Target, a DUF4325 domain-containing protein from Pseudomonas: MSLITVSSQFSKMPCVRRRADGPKSGEEFREDYLLKELRGNDKVTVDLDGVLSLGSSFLDEAFGGLVREGYFTHEQLKQKLTIRFALQSYVDEAWNYIKIAKRK
Starting binder, a nanobody: QVQLVESGGGLVQAGDSLRLSCAASGRTFNIYAMAWFRQAPGKEREFVAAILRIGGSTYYADSVRGRFTISKDNAKNTVNLRMNSLKSEDTAIYYCAAGDAILLPTGRILIVVEYWGQGTQVTVSS

Computed backbone of the complex, before any changes:
Amino acid sequence: MSLITVSSQFSKMPCVRRRADGPKSGEEFREDYLLKELRGNDKVTVDLDGVLSLGSSFLDEAFGGLVREGYFTHEQLKQKLTIRFALQSYVDEAWNYIKIAKRK
Amino acid sequence: QVQLVESGGGLVQAGDSLRLSCAASGRTFNIYAMAWFRQAPGKEREFVAAILRIGGSTYYADSVRGRFTISKDNAKNTVNLRMNSLKSEDTAIYYCAAGDAILLPTGRILIVVEYWGQGTQVTVSS
Repeated sequence: MSLITVSSQFSKMPCVRRRADGPKSGEEFREDYLLKELRGNDKVTVDLDGVLSLGSSFLDEAFGGLVREGYFTHEQLKQKLTIRFALQSYVDEAWNYIKIAKRK
Repeated sequence: QVQLVESGGGLVQAGDSLRLSCAASGRTFNIYAMAWFRQAPGKEREFVAAILRIGGSTYYADSVRGRFTISKDNAKNTVNLRMNSLKSEDTAIYYCAAGDAILLPTGRILIVVEYWGQGTQVTVSS
């Protein structure tokens, strides 16, 4: 079981999509943090509680990007990944990006 | 090369309903959150409503909640704003917008607008 606490371990304002767009991007989070934990653990929880803001582009790149880059399928992520936040609608938004993503 | 074209504005009486439509071109519809803003004479442009690209999550300014409904038609690449129970203070130029959504922990949303439409006038007479 792995826990990534985004607000303390990564960014309080995860809003940027790609590394080229700025620091603490969804691409950086996916490649340097999330992917490593998903490969090394059966279960990973990403806890978004404590962020001051949350970019839809960040969520799409971090989570939808797992499918688009071919790292995992939607079905695999349903079994491995938990996303936590106080507002369920934001958790649902992240899962919708995973659901609609298509492998490149 | 994104184009947003609003339609449906006009003159109506207080209490009436009106439906605005925004036609989006290119890839805008699948990439961005879509939103409506409005600007009354002498006032700053203000957020009205937004719909996120997936799942249909919707967000409204407090002043319009319960009266206005934003929706999408993915087949037509249009975003609609149905405005019920119109009031004179709803008089404004209404702008369609496309941009990135920033989700706040309060449940509020900010739209970092990348593309604006030219606007459509809504006038509500007493």

The effects below come from computation, from modelled complexes and the scores of their interfaces; no experiment has tested them. Numbering runs straight along each chain, and some names, such as L52 and S57, occur in both.

The site on the target combines two helical stretches with nearby loops. One helical stretch offers S56, S57 and D60; the other offers S89, Y90, E93, N96, Y97 and I100. The loops add C15, R17, V51 to G55, F85 and L87. The surface is therefore mixed: greasy and aromatic patches (L54, F85, Y90, Y97, I100) lie among charges (R17, D60, E93). The binder meets it mainly with CDR2 (around residues 52 to 59) and CDR3 (around 100 to 108), with CDR1 close by. Each mutant below is compared with the running best, which at first is the starting binder.

What happens when two leucines of the binder become large aromatics, L52Y in CDR2 and L103W in CDR3?
Result: The mutant is less likely to bind, by the model, and the starting binder stays the running best. Before the changes, the binder's L52 packs against the target's E93, while L103 pairs backbone to backbone with the target's L54 and rests on L54 and Y90. Afterwards the model cannot place either new side chain with confidence. Tryptophan's bulk may be hard to fit at 103, but the two changes are not separated.

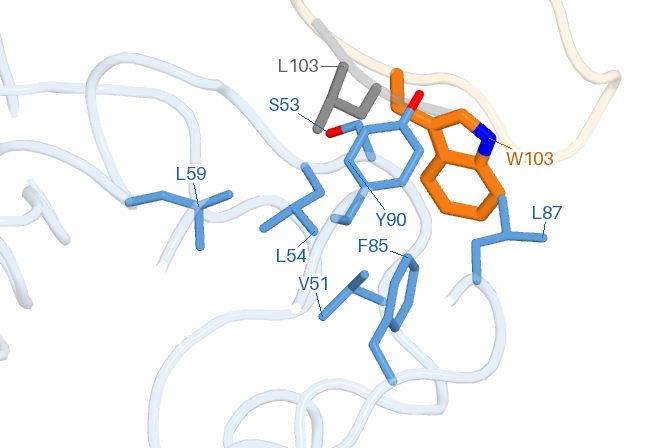
The L103W change, with the old side chain gray, the new one orange and target residues including L54 and Y90 in blue. Throughout, dashed lines are the polar contacts of just the one model drawn; a bond that most other predictions lack is treated as absent in the text.

How does the binder fare with S57T in CDR2 and L103F in CDR3, one adding a methyl group and the other a ring?
Result: It scores above the starting binder and becomes the running best, carrying T57 and F103 forward. S57 hydrogen-bonds to the target's E93, whereas T57 makes only slight contact there. F103 keeps the backbone pairing with the target's L54 and now packs against L54, S56, L59, Y90 and E93. The wider nonpolar contact of the ring is a plausible source of the gain, though T57 came with it.

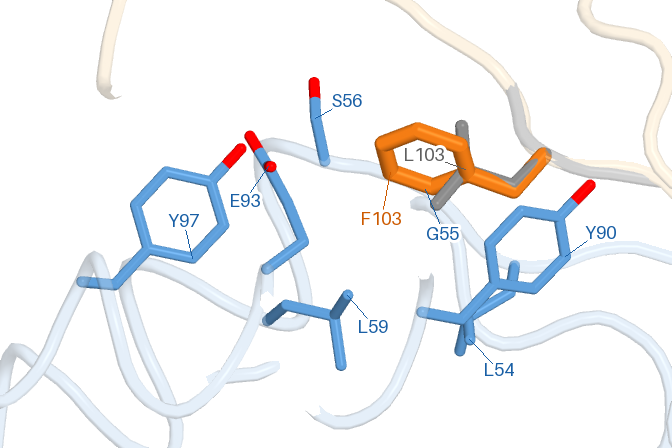
The L103F change beside target residues including L54, L59, Y90 and E93.

Would Y59M in CDR2 and A101S in CDR3 help or hurt?
Result: This mutant scores below the running best, which is unchanged. S101 preserves both backbone hydrogen bonds that A101 makes with the target's S56, so the contacts show no loss there. Y59 lightly touches the target's Y90, and M59 has no lasting contact. Losing an aromatic group next to Y90 may contribute, but the contacts alone explain little.

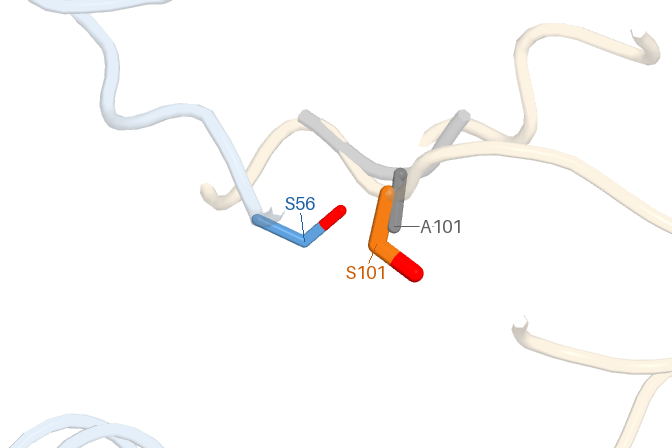
The A101S change and the target's S56.

Three changes arrive together: T57Q and Y59S in CDR2, and I102L in CDR3. Is the result a better binder?
Result: By the model it is less likely to bind, so the running best stands. Q57 actually gains hydrogen bonds, one to E93 and one to the backbone of S89 on the target. S59, however, loses the light touch on Y90, and L102 packs against the target's S53 where I102 packed against C15. The binder also shifts on the surface. It seems that extra polar contacts at 57 do not make up for what changes elsewhere.

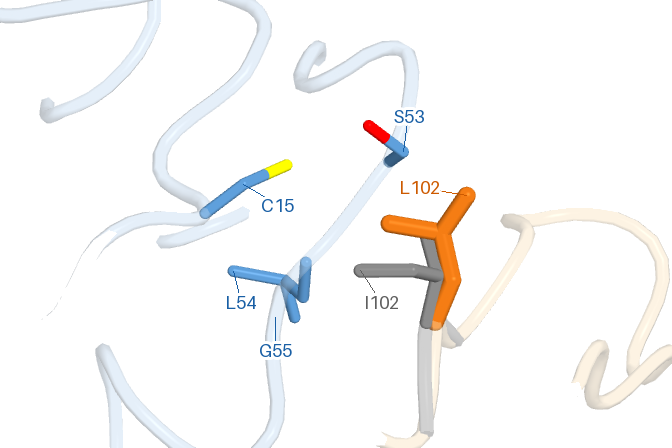
The I102L change, with the target's C15, S53, L54 and G55.

Isoleucine has the same atoms as leucine in a different arrangement. Can it stand in at two places, L52I in CDR2 and L104I in CDR3?
Result: The mutant scores far below the running best, which is kept. The binder's L52 packs against the target's E93, and the backbone of L104 hydrogen-bonds to Y90; with both isoleucines in place, the model settles on no reliable position for either. Since size and polarity are matched, side-chain shape may matter here, though at which of the two positions is unknown.

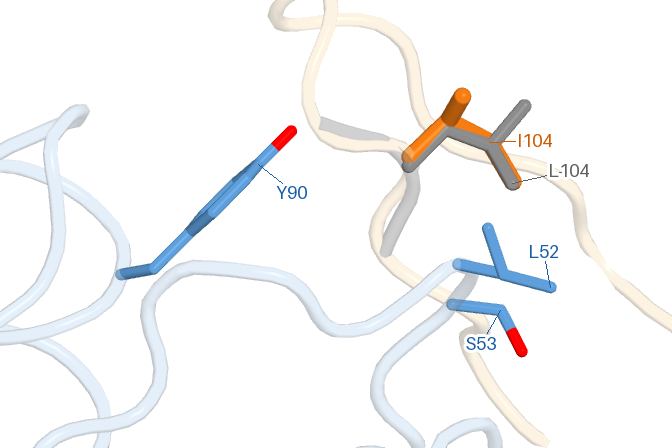
The L104I change beside the target's L52, S53 and Y90.

What do A101Q and F103Y do, both in CDR3, one lengthening a small side chain and the other adding a hydroxyl to a ring?
Result: Binding becomes far less likely, by the model, and neither change is carried forward. A101 sits against the target's S56 through backbone hydrogen bonds, and F103 spreads over L54, S56, L59, Y90 and E93. Neither replacement has a position the model trusts. Glutamine is much larger than alanine and may crowd this close contact, but Y103 could share the blame.

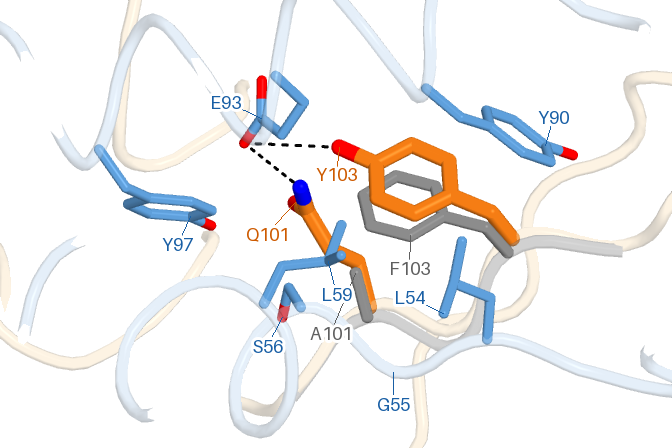
The A101Q and F103Y changes, with target residues including S56, L59 and Y90.

Glycine has no side chain. What if two glycines gain one, through G55Y in CDR2 and G107T in CDR3?
Result: The mutant falls far below the running best, which remains in place. G55 lies lightly against the target's N96, and G107 lightly against L87 and Y90. Once changed, neither residue is placed with confidence. A large ring at 55 may need room that glycine leaves empty; the effect of T107 cannot be told apart.

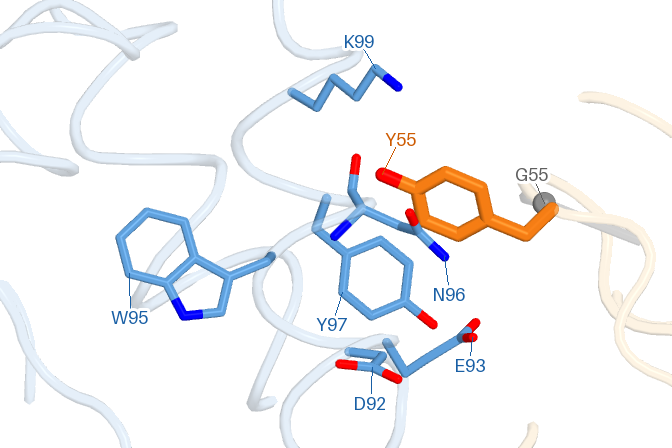
The G55Y change, with the mutant laid onto the earlier design's pose near target residues including E93, N96 and Y97.

Consider R53D in CDR2, which reverses a charge, together with L104I in CDR3. Which way does the score move?
Result: Down: the mutant is less likely to bind, by the model, and the running best keeps R53 and L104. R53 forms a salt bridge with the target's D60, while D53 only grazes I100. I104 still makes the backbone hydrogen bond to Y90. Elsewhere, the binder's P105 gains packing on F85 and F103 loses its packing on E93. A negative side chain near the negative D60 is a likely handicap, although I104 may add to it.

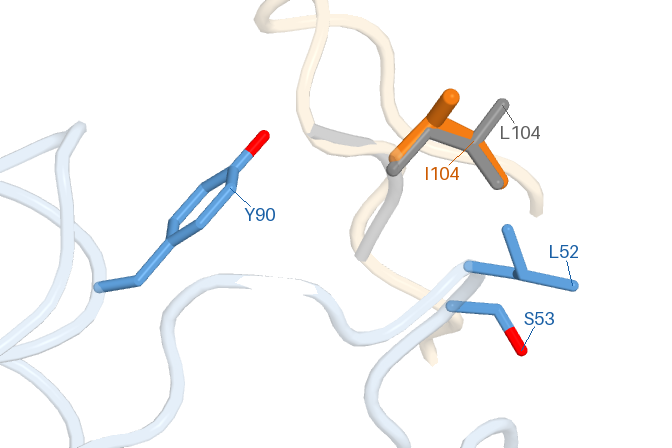
The L104I change beside the target's L52, S53 and Y90.

Does a single carbon matter? I54V, in CDR2, is made alone.
Result: It does, by the model: the mutant scores above the running best and replaces it, so V54 is carried forward. With no companion, the change itself accounts for the predicted gain. Yet both side chains pack against the same target residues, N96, Y97 and I100, so the contacts do not show why. Perhaps the slightly smaller valine fits more comfortably.

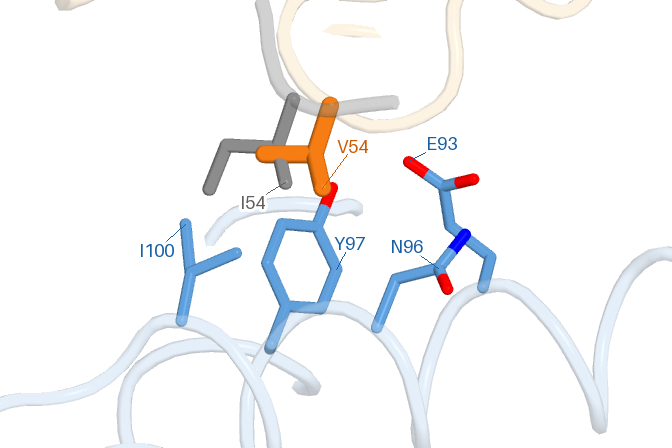
The I54V change, with the target's E93, N96, Y97 and I100.

Next come L52F in CDR2 and A101F and G107A in CDR3. What is the effect of two added rings and one added methyl group?
Result: The mutant is far less likely to bind, by the model, and the running best holds. It starts from L52 packed on the target's E93, A101 hydrogen-bonded through its backbone to S56, and G107 lightly touching L87 and Y90. None of the three replacements is placed reliably. A ring at 101 may be too bulky beside S56, but three changes at once leave the cause open.

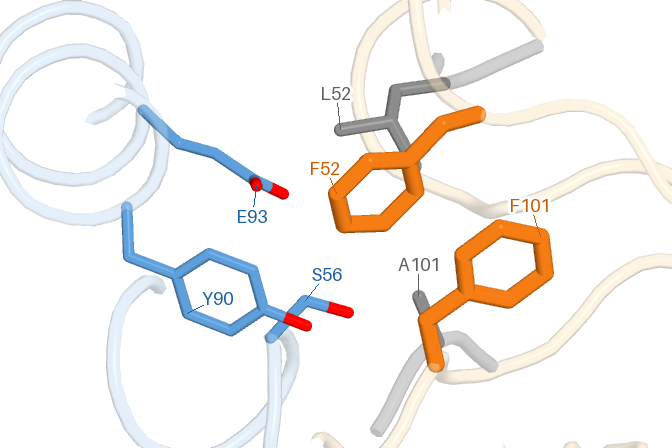
The L52F and A101F changes near the target's S56, Y90 and E93.

L52F appears again, this time with V54I, which restores the starting residue at 54. How does this pair in CDR2 score?
Result: Far below the running best, which keeps L52 and V54. Here F52 does have a settled position and still packs on the target's E93. I54 keeps N96 and I100 but loses Y97, and the binder's F103 loses its packing on E93. Valine's earlier advantage over isoleucine was smaller than this drop, so F52 probably contributes, perhaps because its ring is larger than leucine.

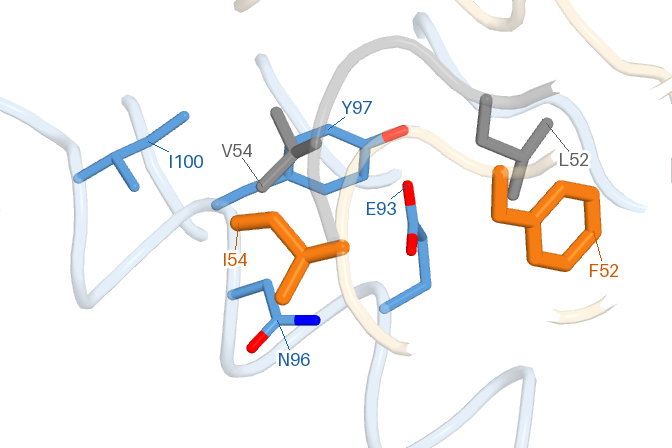
The L52F and V54I changes, with the target's E93, N96, Y97 and I100.

What follows from R53A in CDR2 combined with I102V and G107L in CDR3?
Result: A large fall in score, and the running best is unchanged. R53 bridges to the target's D60 and packs on Y97; A53 only grazes E93. I102 packs on C15, while V102 makes slight contacts with C15, S53, L54, G55 and Y90. L107 still lightly meets L87 but no longer Y90. The pose moves too: V54 gains a backbone hydrogen bond to E93 but loses I100, D100 packs on S57, and F103 trades L54 and S56 for F85. Valine, being smaller, may fill the space at 102 less well, but no one change can be singled out.

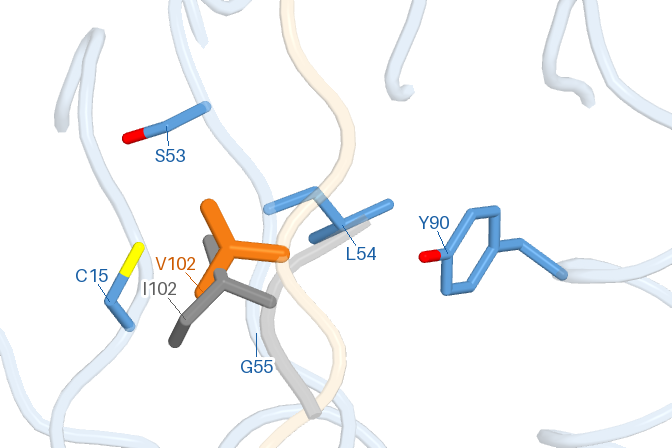
The I102V change, with target residues including C15, S53 and Y90.

Can position 102 in CDR3 take a ring? I102Y is tried with L52F in CDR2.
Result: The pair is far less likely to bind, by the model, and is not kept. I102 packs on the target's C15 and L52 on E93, but the model gives no dependable position for Y102 or F52. Tyrosine is both larger and more polar than isoleucine, which may suit this spot poorly. F52 is again a possible culprit.

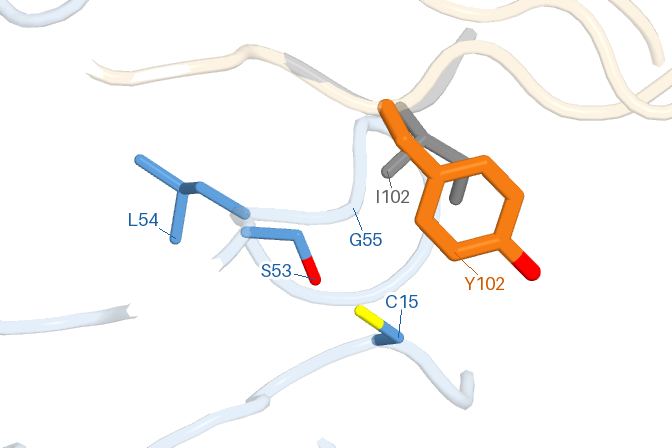
The I102Y change beside the target's C15, S53, L54 and G55.

R53M removes a charge in CDR2, and T106I swaps a hydroxyl for a greasier side chain in CDR3. Do they improve the binder?
Result: Yes, by the model: the mutant scores above the running best and takes its place, with M53 and I106 carried forward. This comes despite a visible loss, since R53's salt bridge to the target's D60 and its packing on Y97 disappear and M53 finds no lasting contact. I106, like T106, merely brushes L87. The gain shows up in CDR1, where the binder's Y32 now hydrogen-bonds to the target's R17 and packs on S56 and S57. Removing a positive charge near the positive R17 may help, but I106 came along as well.

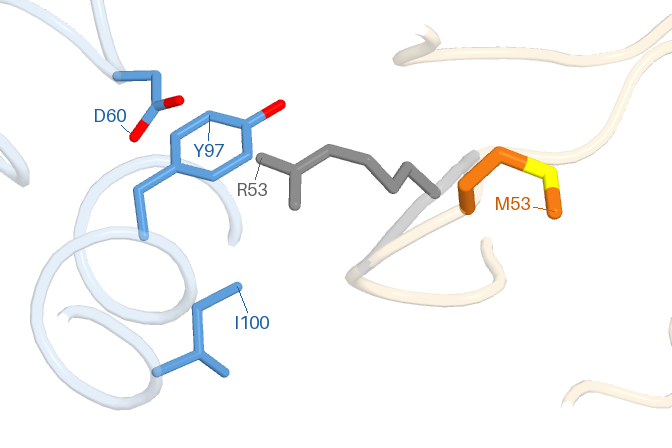
The R53M change, with the target's D60, Y97 and I100.

How much rests on the acid in CDR3? D100A is made alone and removes it.
Result: The mutant is less likely to bind, by the model, so D100 stays. Its side chain hydrogen-bonds to the target's S56 and S57, including the backbone of S57. A100 only touches Y90 lightly, and the whole binder adopts a different pose. Alanine's side chain cannot form hydrogen bonds, which probably explains much of the drop.

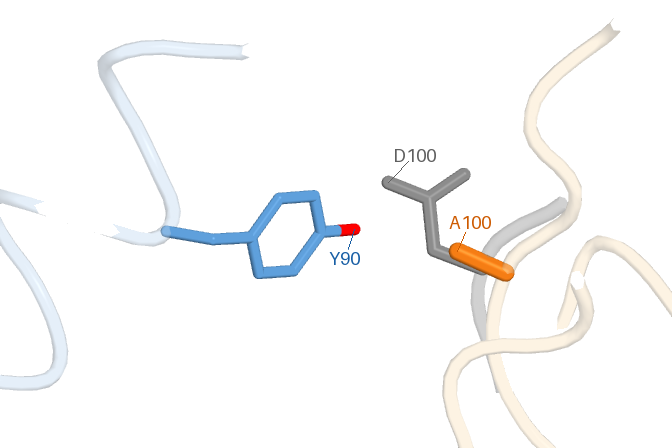
The D100A change near the target's Y90, with the old binder laid onto the new pose.

Y59F in CDR2 joins F103L and G107R in CDR3, so position 103 returns to its starting leucine. What does the score do?
Result: It rises above that of the running best, and F59, L103 and R107 are all carried forward. F59 packs on the target's Y90, which Y59 only brushed. L103 keeps the backbone pairing with L54 but packs on Y90 alone, giving up L54, S56, L59 and E93. R107 touches L87 and Y90 as lightly as G107 did. P105 gains F85, while D100 and A101 each lose a hydrogen bond to S56. The new aromatic contact at 59 is a reasonable candidate for the gain, not a proven one.

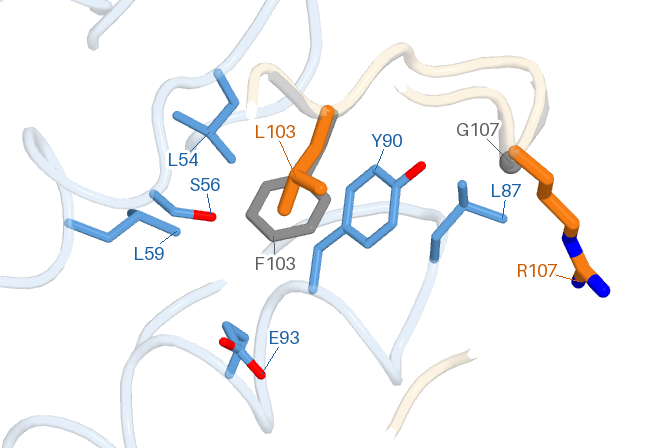
The F103L and G107R changes, with target residues including L54, L87, Y90 and E93.

Does a slightly longer amide matter in CDR1? N30Q is made alone.
Result: Hardly, by the model: the score is about level with the running best, which keeps N30. N30 hydrogen-bonds to the target's R17, and Q30 has no steady contact with the target. That bond therefore seems to add little to the predicted binding.

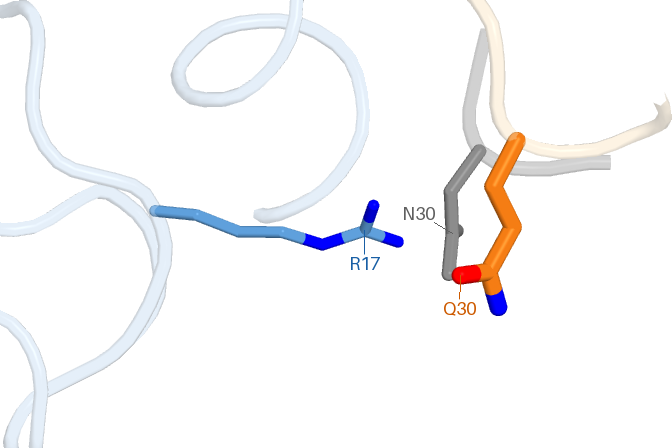
The N30Q change and the target's R17.

In CDR2, V54L enlarges a greasy side chain and T57K adds a positive charge. Is this pair an improvement?
Result: No; it scores far below the running best, which is retained. L54 packs on the same target residues as V54, namely N96, Y97 and I100. K57 lightly touches S89 and Y90, where T57 touched S89 only. The visible loss is next door, where the binder's L52 no longer packs on E93. Leucine may be a little too large at 54, but K57 could matter as much, and the contacts do not settle it.

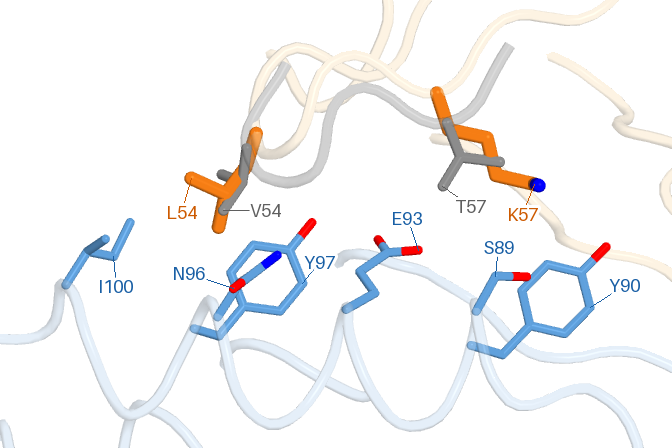
The V54L and T57K changes, with target residues including S89, E93, N96 and Y97.

The overall best is therefore the mutant that brought in F59, L103 and R107. It differs from the starting binder by R53M, I54V, S57T, Y59F, T106I and G107R, and by the model it is far more likely to bind: QVQLVESGGGLVQAGDSLRLSCAASGRTFNIYAMAWFRQAPGKEREFVAAILMVGGTTFYADSVRGRFTISKDNAKNTVNLRMNSLKSEDTAIYYCAAGDAILLPIRRILIVVEYWGQGTQVTVSS

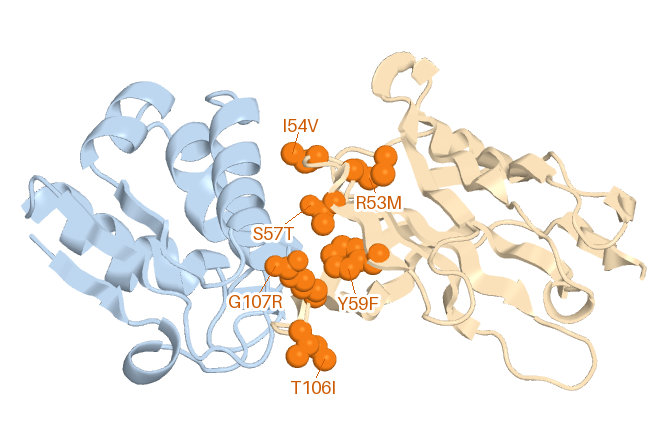
The whole final complex, target pale blue and binder pale orange, with the side chains that differ from the start shown as orange spheres.

What does this target want from a binder, as far as the predictions go? In CDR3, they favor an acid at 100 to hydrogen-bond with the target's S56 and S57; this is among the firmer lessons, because D100A was tried alone. Next to it, 101 favors a small alanine meeting S56 through its backbone, as serine, glutamine and phenylalanine all came with lower scores, always in company. Isoleucine at 102, against C15, outlasts leucine, valine and tyrosine with the same caveat. At 103 a nonpolar side chain over Y90 suits, and both leucine and phenylalanine appear in improved designs, while tryptophan and tyrosine do not. Leucine is the safer choice at 104.

In CDR2, leucine at 52 against E93 looks worth keeping, since tyrosine, isoleucine and phenylalanine all accompany losses. Valine at 54, facing N96, Y97 and I100, is favored over isoleucine by a direct test. Glycine at 55 is best left alone, and a small threonine at 57 fares better than glutamine or lysine. Position 59 appears to want an aromatic residue, phenylalanine above all, to pack on Y90. At 53 the salt bridge to D60 is dispensable: methionine appears in an improved design, whereas aspartate, which sets negative against negative, is best avoided. In CDR1, Y32 is a useful partner for R17, D60 and Y97, while N30 can vary.

Positions 106 and 107 remain open, because their changes never came alone and their contacts stay slight. The broader lesson is that counting contacts is not enough. Here the predictions favor side chains of the right size and polarity, and a new hydrogen bond does not guarantee a better score.